# A helical minibinder at the acidic loop of RsmD

A tyrosine in an aspartate-rich loop marks this site on RsmD, the 16S rRNA (guanine(966)-N(2))-methyltransferase from Alphaproteobacteria. Every structure and binding outcome here came from computation, not experiment.

Target sequence: MRIVGGSHRGRVLNAPEGRDTRPTLDRVREALFNILSHASRWYEDDFHPLYDGVVLDAYAGSGALGLEALSRGASKAVFFDTDRKAIAIVEQNIDTLKVGNQAKAQRADATKPPRAIEPASMIFLDPPYGKDLLEPSITALATAGWIDANTLIIAERDPRDPQIGLAGFELCDSRKYGRCQIDIGRMAG

Starting binder: LSYASRLVLRRAMGRVVKRVQEYLSARGASPEEYSRGLLEVQERYRESDEWKELERRLAEADAR

Structure prediction before any mutation:
């Protein structure tokens, strides 16, 4: 697993045991960030959620998504995971990339998150499948101040799961990559 | 800086990035050239007098 673009391109990341480290995941991440590099198209005022943004990687695992965002020009990344081993790996990867001044990993449950200092401009939600965690996470993150009208939500789900049905969730794009569906959307302000 | 002032800065950066994206796409830039170019323009713009002046004015407005 490696950073695929930006200032840290080619840096190798550690991954939690049992996580897939195949080059296919690197290619999916590359495709996703190519889409996200054009995200201002979903905003009426030239706002770009990635560049100089605050990113939350709410089911961090190795932190690959949040760290890729930093490599591509995000100013800060926050990482949540309930797994202590995952958080230790995210911290190792932060140290490897020398981005400690831009990154904070903490053991946290995205369905009961700590209060935000300010909204995130971009939130990655890659929860384990089959546990119905996407909508509870979005709801809890909104209540805790992580989400405003500018926040872009990037949610990975099983393609067979129903679409996100929260009132106010507006889909901007949806892409299928093998057995995963990536929905990109915003909450109406 | 306040959150509102940081949004102004993000919009300013968004305009500059969009212009460079259009330029790089028109030239058929490789994925690597594209990614490097977007990072470079962000760094250059943050060092510019225009950016620094905007930052200064926003800080003054926030202090009122």
């Amino acid at each position: 697993m490696r950073i695929v673009g930006g200032s840290h391109r080619g840096r190798v990341l550690n991954a939690p045991e049992g996580r897939d480290t195949r080059p296919t995941l690197d290619r999916v991440r590359e495709a996703l960030f190519n889409i996200l590099s054009h995200a201002s198209r979903w905003y009426e005022d030239d706002f770009h959620p990635l560049y100089d943004g605050v990113v939350l990687d709410a089911y961090a695992g190795s932190g690959a998504l949040g760290l890729e965002a930093l490599s591509r020009g995000a100013s800060k990344a926050v990482f949540f995971d309930t797994d202590r081993k995952a958080i230790a790996i995210v911290e190792q990867n932060i140290d490897t990339l020398k981005v400690g001044n831009q990154a904070k990993a903490q053991r946290a449950d995205a369905t009961k998150p700590p209060r935000a200092i300010e909204p995130a401009s971009m939130i990655f939600l890659d929860p384990p499948y089959g546990k119905d965690l996407l909508e509870p996470s979005i709801t809890a993150l909104a209540t805790a101040g992580w989400i405003d009208a500018n926040t872009l939500i990037i949610a990975e789900r099983d393609p067979r799961d129903p679409q996100i049905g929260l009132a106010g969730f507006e889909l901007c794009d949806s892409r299928k990559y093998g057995r995963c569906q990536i929905d990109i959307g915003r909450m109406a302000g | 800086l306040s959150y509102a002032s940081r949004l102004v800065l993000r919009r300013a950066m968004g305009r500059v990035v969009k212009r460079v994206q259009e330029y790089l796409s028109a030239r058929g830039a490789s994925p690597e050239e594209y990614s490097r170019g977007l990072l470079e323009v962000q760094e250059r713009y943050r060092e510019s007098d225009e950016w620094k002046e905007l930052e200064r004015r926003l800080a003054e407005a926030d202090a009122r």

The first helix of the 64-residue binder ran along the target loop from D45 to D52, which includes that tyrosine, Y51. The second helix met the same loop and reached target G6 and S7. Each candidate was built from and compared with the reference, the best design up to that point.

## The edges of the interface

Candidate 1 combined K18Y and E32Q and was predicted to bind worse than the starting design. Binder K18 had formed a salt bridge with target D46, while E32 grazed target R9. Both mutations removed a charge near an opposite one, a plausible cost, but the candidate could not be placed reliably.

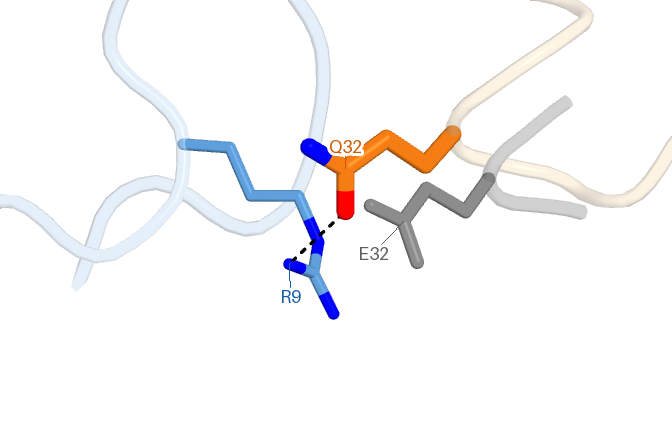
Binder E32Q beside target R9, with the old side chain gray, the new one orange and the target blue. Dashes in these pictures mark polar contacts in a single prediction; the description keeps to bonds found in a majority of the models.

Candidate 2, with Y3F and L39I, scored below the reference. Binder F3 still rested against target E118 and P119 but, lacking the hydroxyl, lost the hydrogen bond to D148. On helix 2, I39 kept target G6 and exchanged S7 for R72. Either change could have been responsible.

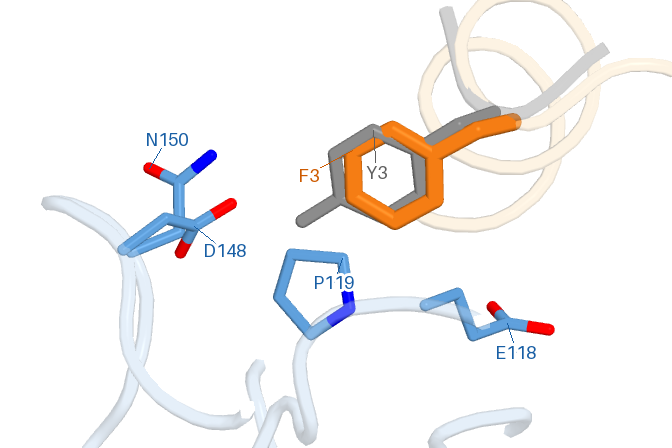
Y3F among target E118, P119, D148 and N150.

R6K and Q21V, in candidate 3, left the prediction about level and were not kept. Lysine preserved the salt bridge to target E118, and valine traded a hydrogen bond with the target S37 backbone for packing against H38. Binder R15 also took over from K18 in pairing with target D46.

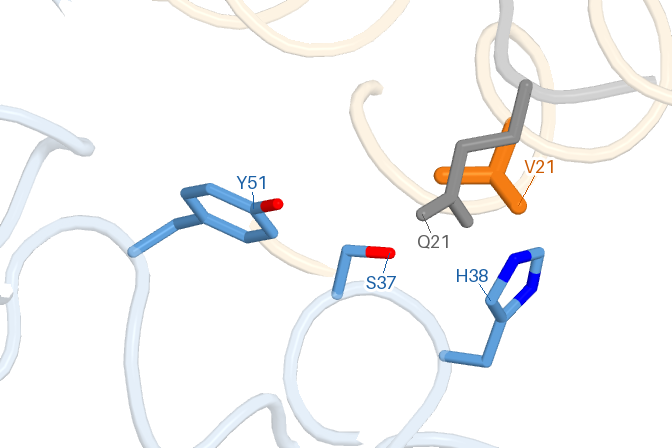
Q21V near target S37, H38 and Y51.

## Positions away from the contact face

Candidate 4 introduced V16A and A61R and came out ahead in the prediction, becoming the reference. Neither position, on helices 1 and 3 respectively, held a steady target contact before or after, so the benefit was presumably indirect. Binder R10 gained a salt bridge to target E118, and Q42 and R46 gained hydrogen bonds to the target backbone at R72 and G73, while S35 lost its bond to target G6.

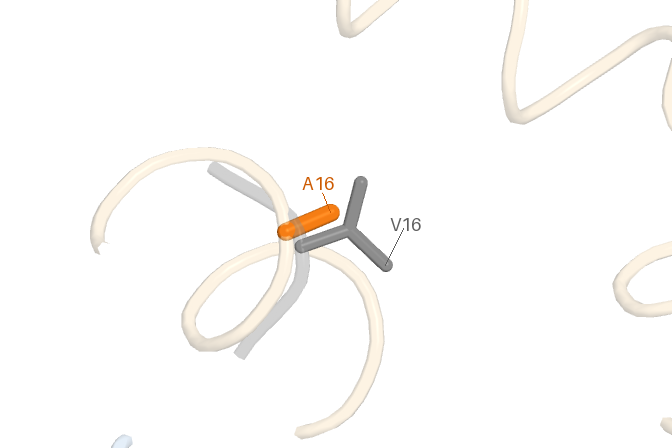
V16A, with no target residue close enough to draw.

## Along the aspartate loop

Q42F and R46Y made candidate 5, which was predicted to destabilize the complex severely. Binder Q42 had lain against target Y51, R46 had paired with target D52, and both had hydrogen-bonded to the target backbone. Aromatic rings probably could not reproduce that polar network, though no dependable pose emerged to show it.

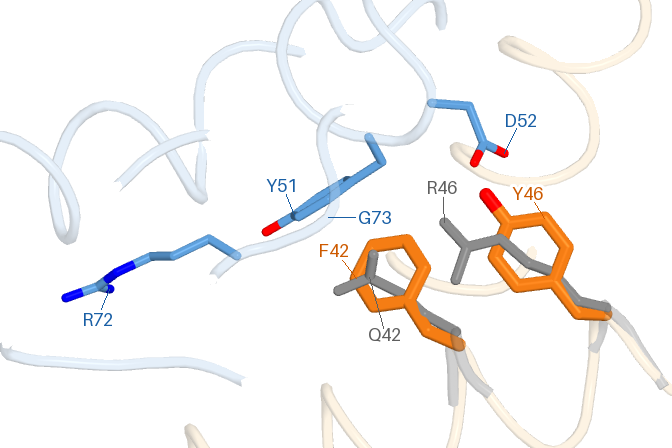
Q42F and R46Y overlaid on the reference pose, with target Y51, D52, R72 and G73.

Candidate 6 carried R15K and R46M and scored far below the reference, with its placement uncertain. Lysine retained the charge of binder R15, which had touched target D46, whereas methionine could not form a salt bridge with target D52. That made R46M the likelier cause, although it was not tested alone.

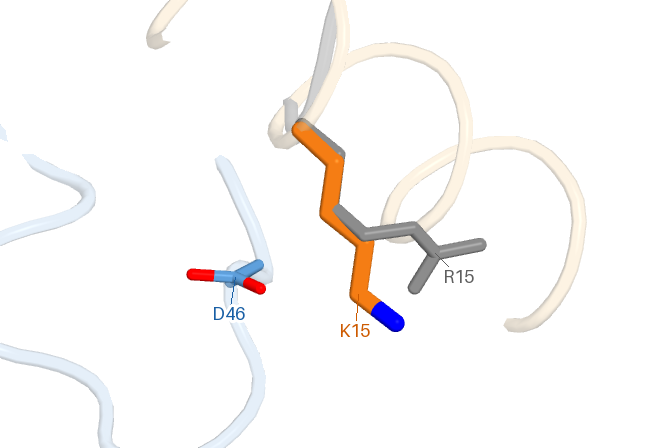
R15K overlaid on the reference pose beside target D46.

With R11W and Q21S in candidate 7, the modelled interaction became much weaker. Tryptophan still lay against target F47 but lost both the packing and the salt bridge with D45. The shorter serine gave up the bond to the target S37 backbone and only brushed H38. New packing by binder Y34 and L38 evidently did not compensate.

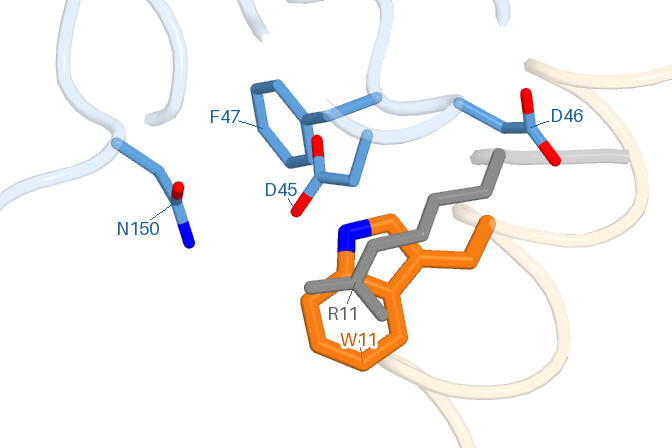
R11W with target D45, D46, F47 and N150.

Candidate 8, pairing M13N with R46F, fell far behind in the prediction and had no trustworthy pose. Binder M13 had only skimmed target Y51, while R46 had supplied the charge opposite target D52. Tyrosine, methionine and phenylalanine at position 46 had now all accompanied large losses, suggesting a need for arginine's charge or hydrogen bonding.

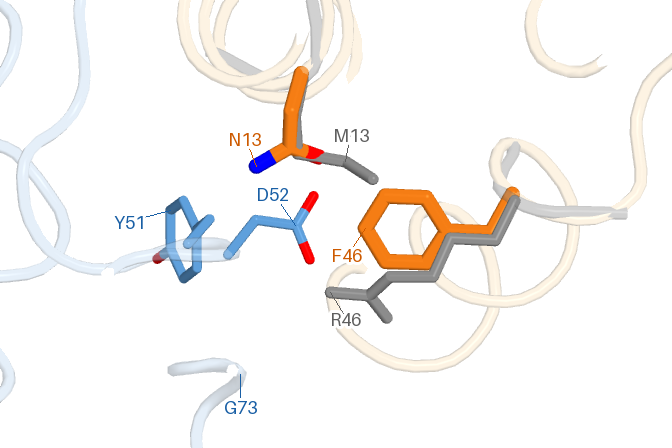
M13N and R46F overlaid on the reference pose, with target Y51, D52 and G73.

Candidate 9 brought R11D and G14R and was predicted to bind far worse. Its contacts could not be assigned with confidence. Aspartate at binder position 11 would face the like-charged target D45, and arginine might crowd the space where G14 had sat near target D46 and H48.

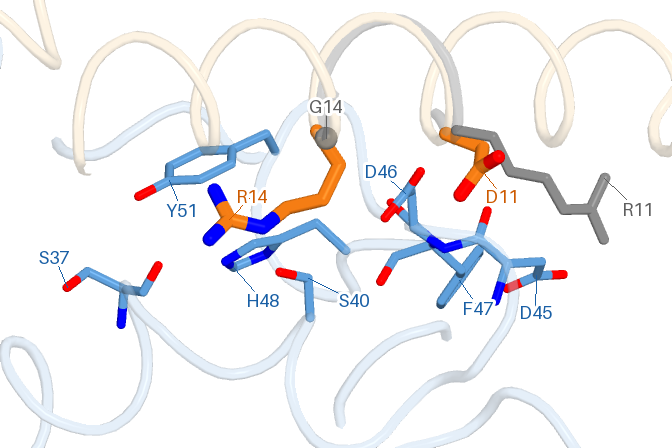
G14R and R11D overlaid on the reference pose, with target residues including D45, D46, F47 and H48.

## Helix 2 and its neighbors

L38V and Y45F, in candidate 10, were predicted to stabilize the complex greatly, and both entered the reference. Binder V38 settled against target Y51, which leucine had only grazed, while position 45 had no lasting contact as either residue. On helix 1, R10 lost its salt bridge to target E118 but gained hydrogen bonds to target S121 and the backbone of H48 and Y51. A small shift in seating may have fitted this arginine more closely into the loop.

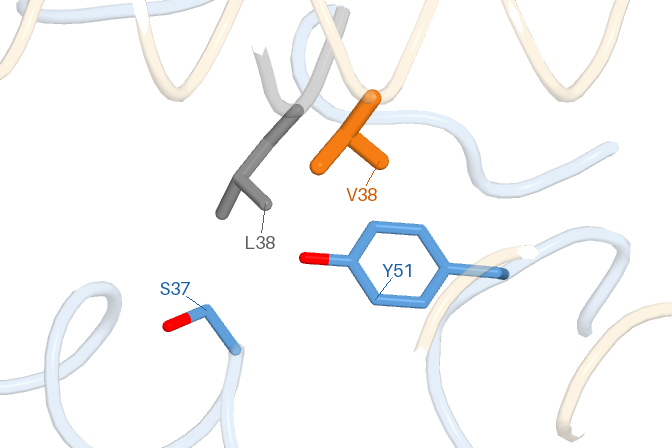
L38V beside target S37 and Y51.

Candidate 11 added Y34L and E43K, scored above the reference and replaced it. Leucine gave up the tyrosine's hydrogen bond and packing with target H38, and binder Q21 picked up packing there. Position 43 made no steady contact either way. These contacts did not clearly explain the gain.

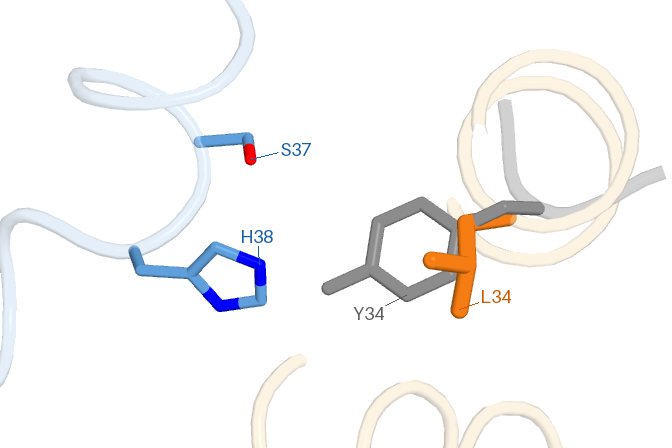
Y34L near target S37 and H38.

The modelled interaction weakened sharply with K18Y and L39R in candidate 12, which could not be positioned reliably. Binder K18 by then made only glancing contact with target D46, but L39 nestled against target G6, S7 and R72. An arginine there may have been too long, or repelled by R72. K18Y had appeared in an earlier loss and could also have contributed.

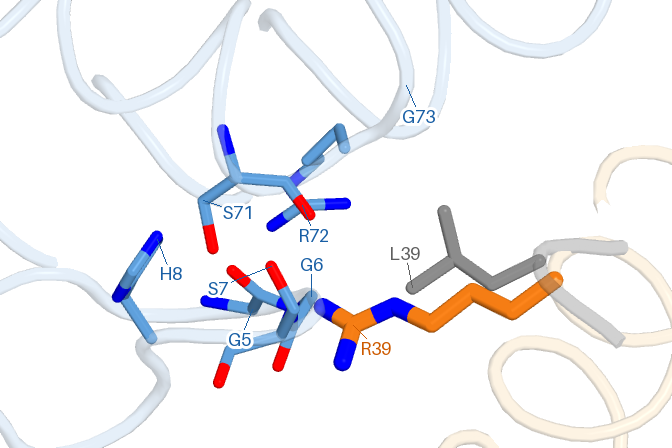
L39R overlaid on the reference pose, with target residues including G6, S7 and R72.

Candidate 13 applied the reversions V38L and F45Y and scored about even, so the reference kept V38 and F45. The restored leucine also packed against target Y51, although binder R10 lost its bond to that residue's backbone. Undoing an earlier large gain at no clear cost suggested that its value depended on the surrounding sequence, which now included L34 and K43.

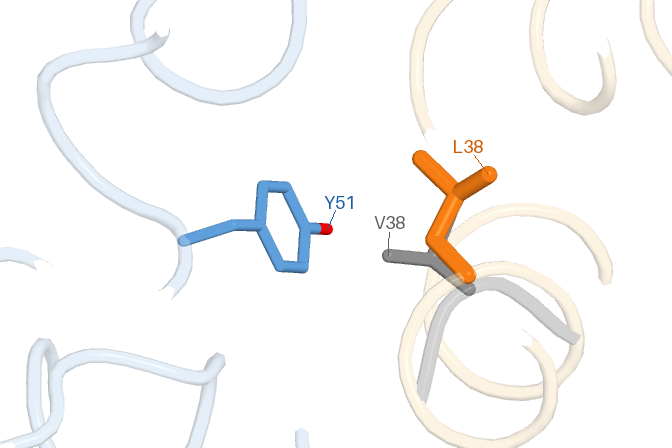
V38L against target Y51.

## The middle of helix 1 and the loop backbone

R10E and Q42E put candidate 14 far behind in the prediction, without a credible pose. Binder R10 had hydrogen-bonded to target S121 and the backbone of H48, P49 and Y51, and Q42 to target D52 and the G73 backbone. Glutamate cannot ordinarily donate such bonds, and the acidic loop probably repelled it at either position.

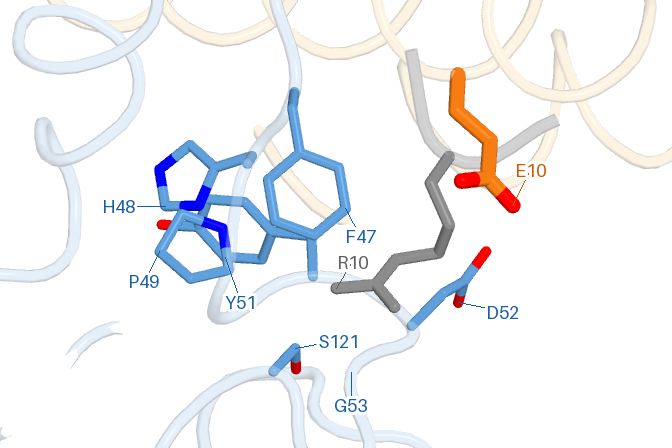
R10E overlaid on the reference pose, with target residues including H48, P49, Y51, D52 and S121.

Candidate 15, with R11V and M13R, was predicted to bind much worse. Valine kept the packing against target D45 and F47 but lost the salt bridge to D45, while binder R13 formed a new one with target D52. Packing alone seemed insufficient at position 11, though R13 may have carried a cost of its own.

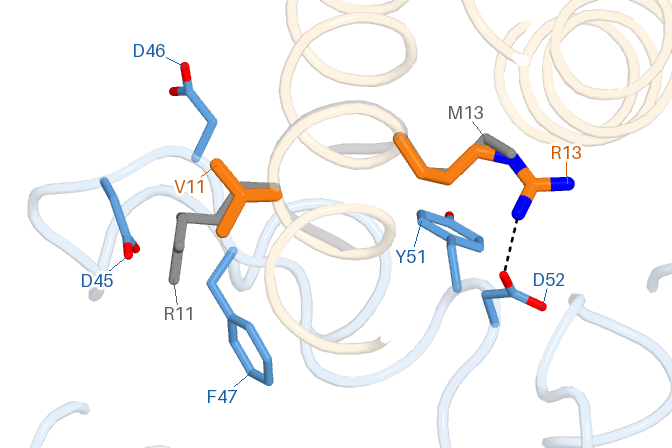
R11V and M13R with target D45, D46, F47, Y51 and D52.

In candidate 16, R11N and G14S were predicted to destabilize the complex. Asparagine left target D45 and F47 for D46, and serine hydrogen-bonded to the D46 backbone. Binder R10 also lost its bonds to target P49 and Y51. The drop was milder than with other R11 replacements, perhaps because serine's new bond offset part of it.

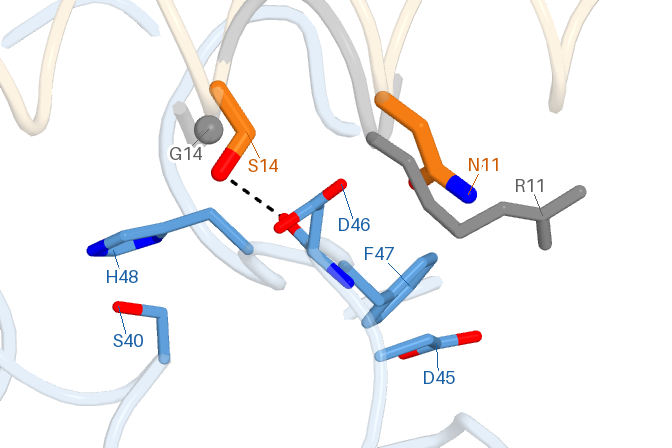
R11N and G14S with target S40, D45, D46, F47 and H48.

## The target's N-terminal loop

Candidate 17 combined E32H and S35N, roughly tied with the reference in the prediction, and was not adopted. Histidine replaced the salt bridge to target R9 with hydrogen bonds to R9 and E30, possibly an even exchange. Asparagine, like the serine before it, only brushed the target near G6.

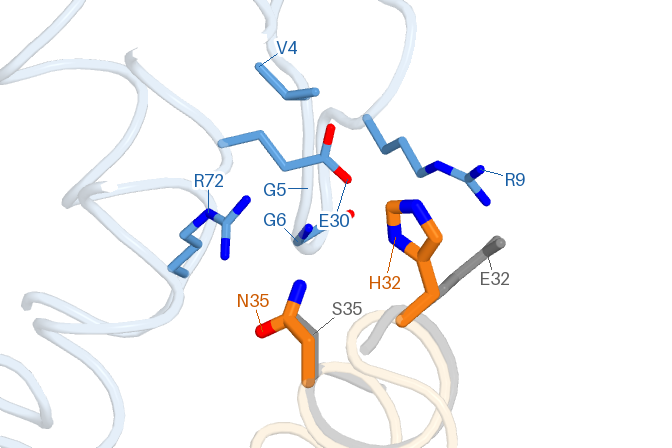
E32H and S35N with target residues including G6, R9, E30 and R72.

## The whole interface

Candidate 11 was the best overall and was predicted to bind far better than the start, with a confidently modelled interface. It carried V16A, Y34L, L38V, E43K, Y45F and A61R.

Final binder: LSYASRLVLRRAMGRAVKRVQEYLSARGASPEELSRGVLEVQKRFRESDEWKELERRLAERDAR

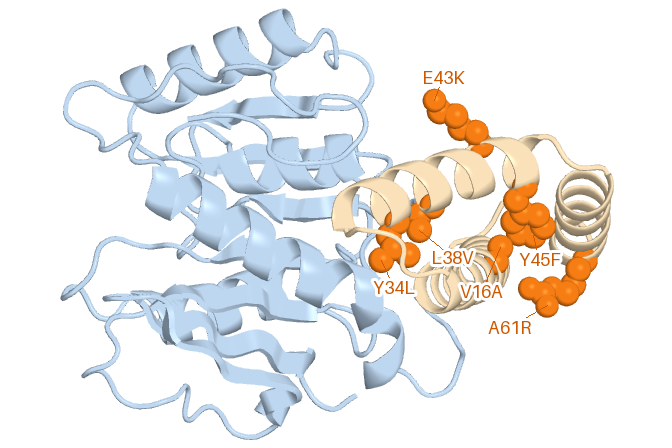
The final complex, with the target pale blue, the binder pale orange and side chains changed from the start as orange spheres.

Because mutations always came in pairs, the preferences of single positions remain inferences. The predictions favored binder arginines along the acidic loop: R10 bonding to its backbone and target S121, R11 spanning target D45 and F47, and R46 pairing with target D52. They also favored a neutral hydrogen-bond donor at position 42, aliphatic side chains at 17 and 38 against target Y51, leucine at 39 and tyrosine at 3. Lysine served at position 6, and 32 and 35 tolerated polar substitutions.

The predictions argued against acidic residues facing the loop, against replacing its partner arginines with neutral side chains and, more tentatively, against tyrosine at 18 or arginine at 14 or 39. The modelled gains came from keeping those arginines while adjusting the residues around and behind them.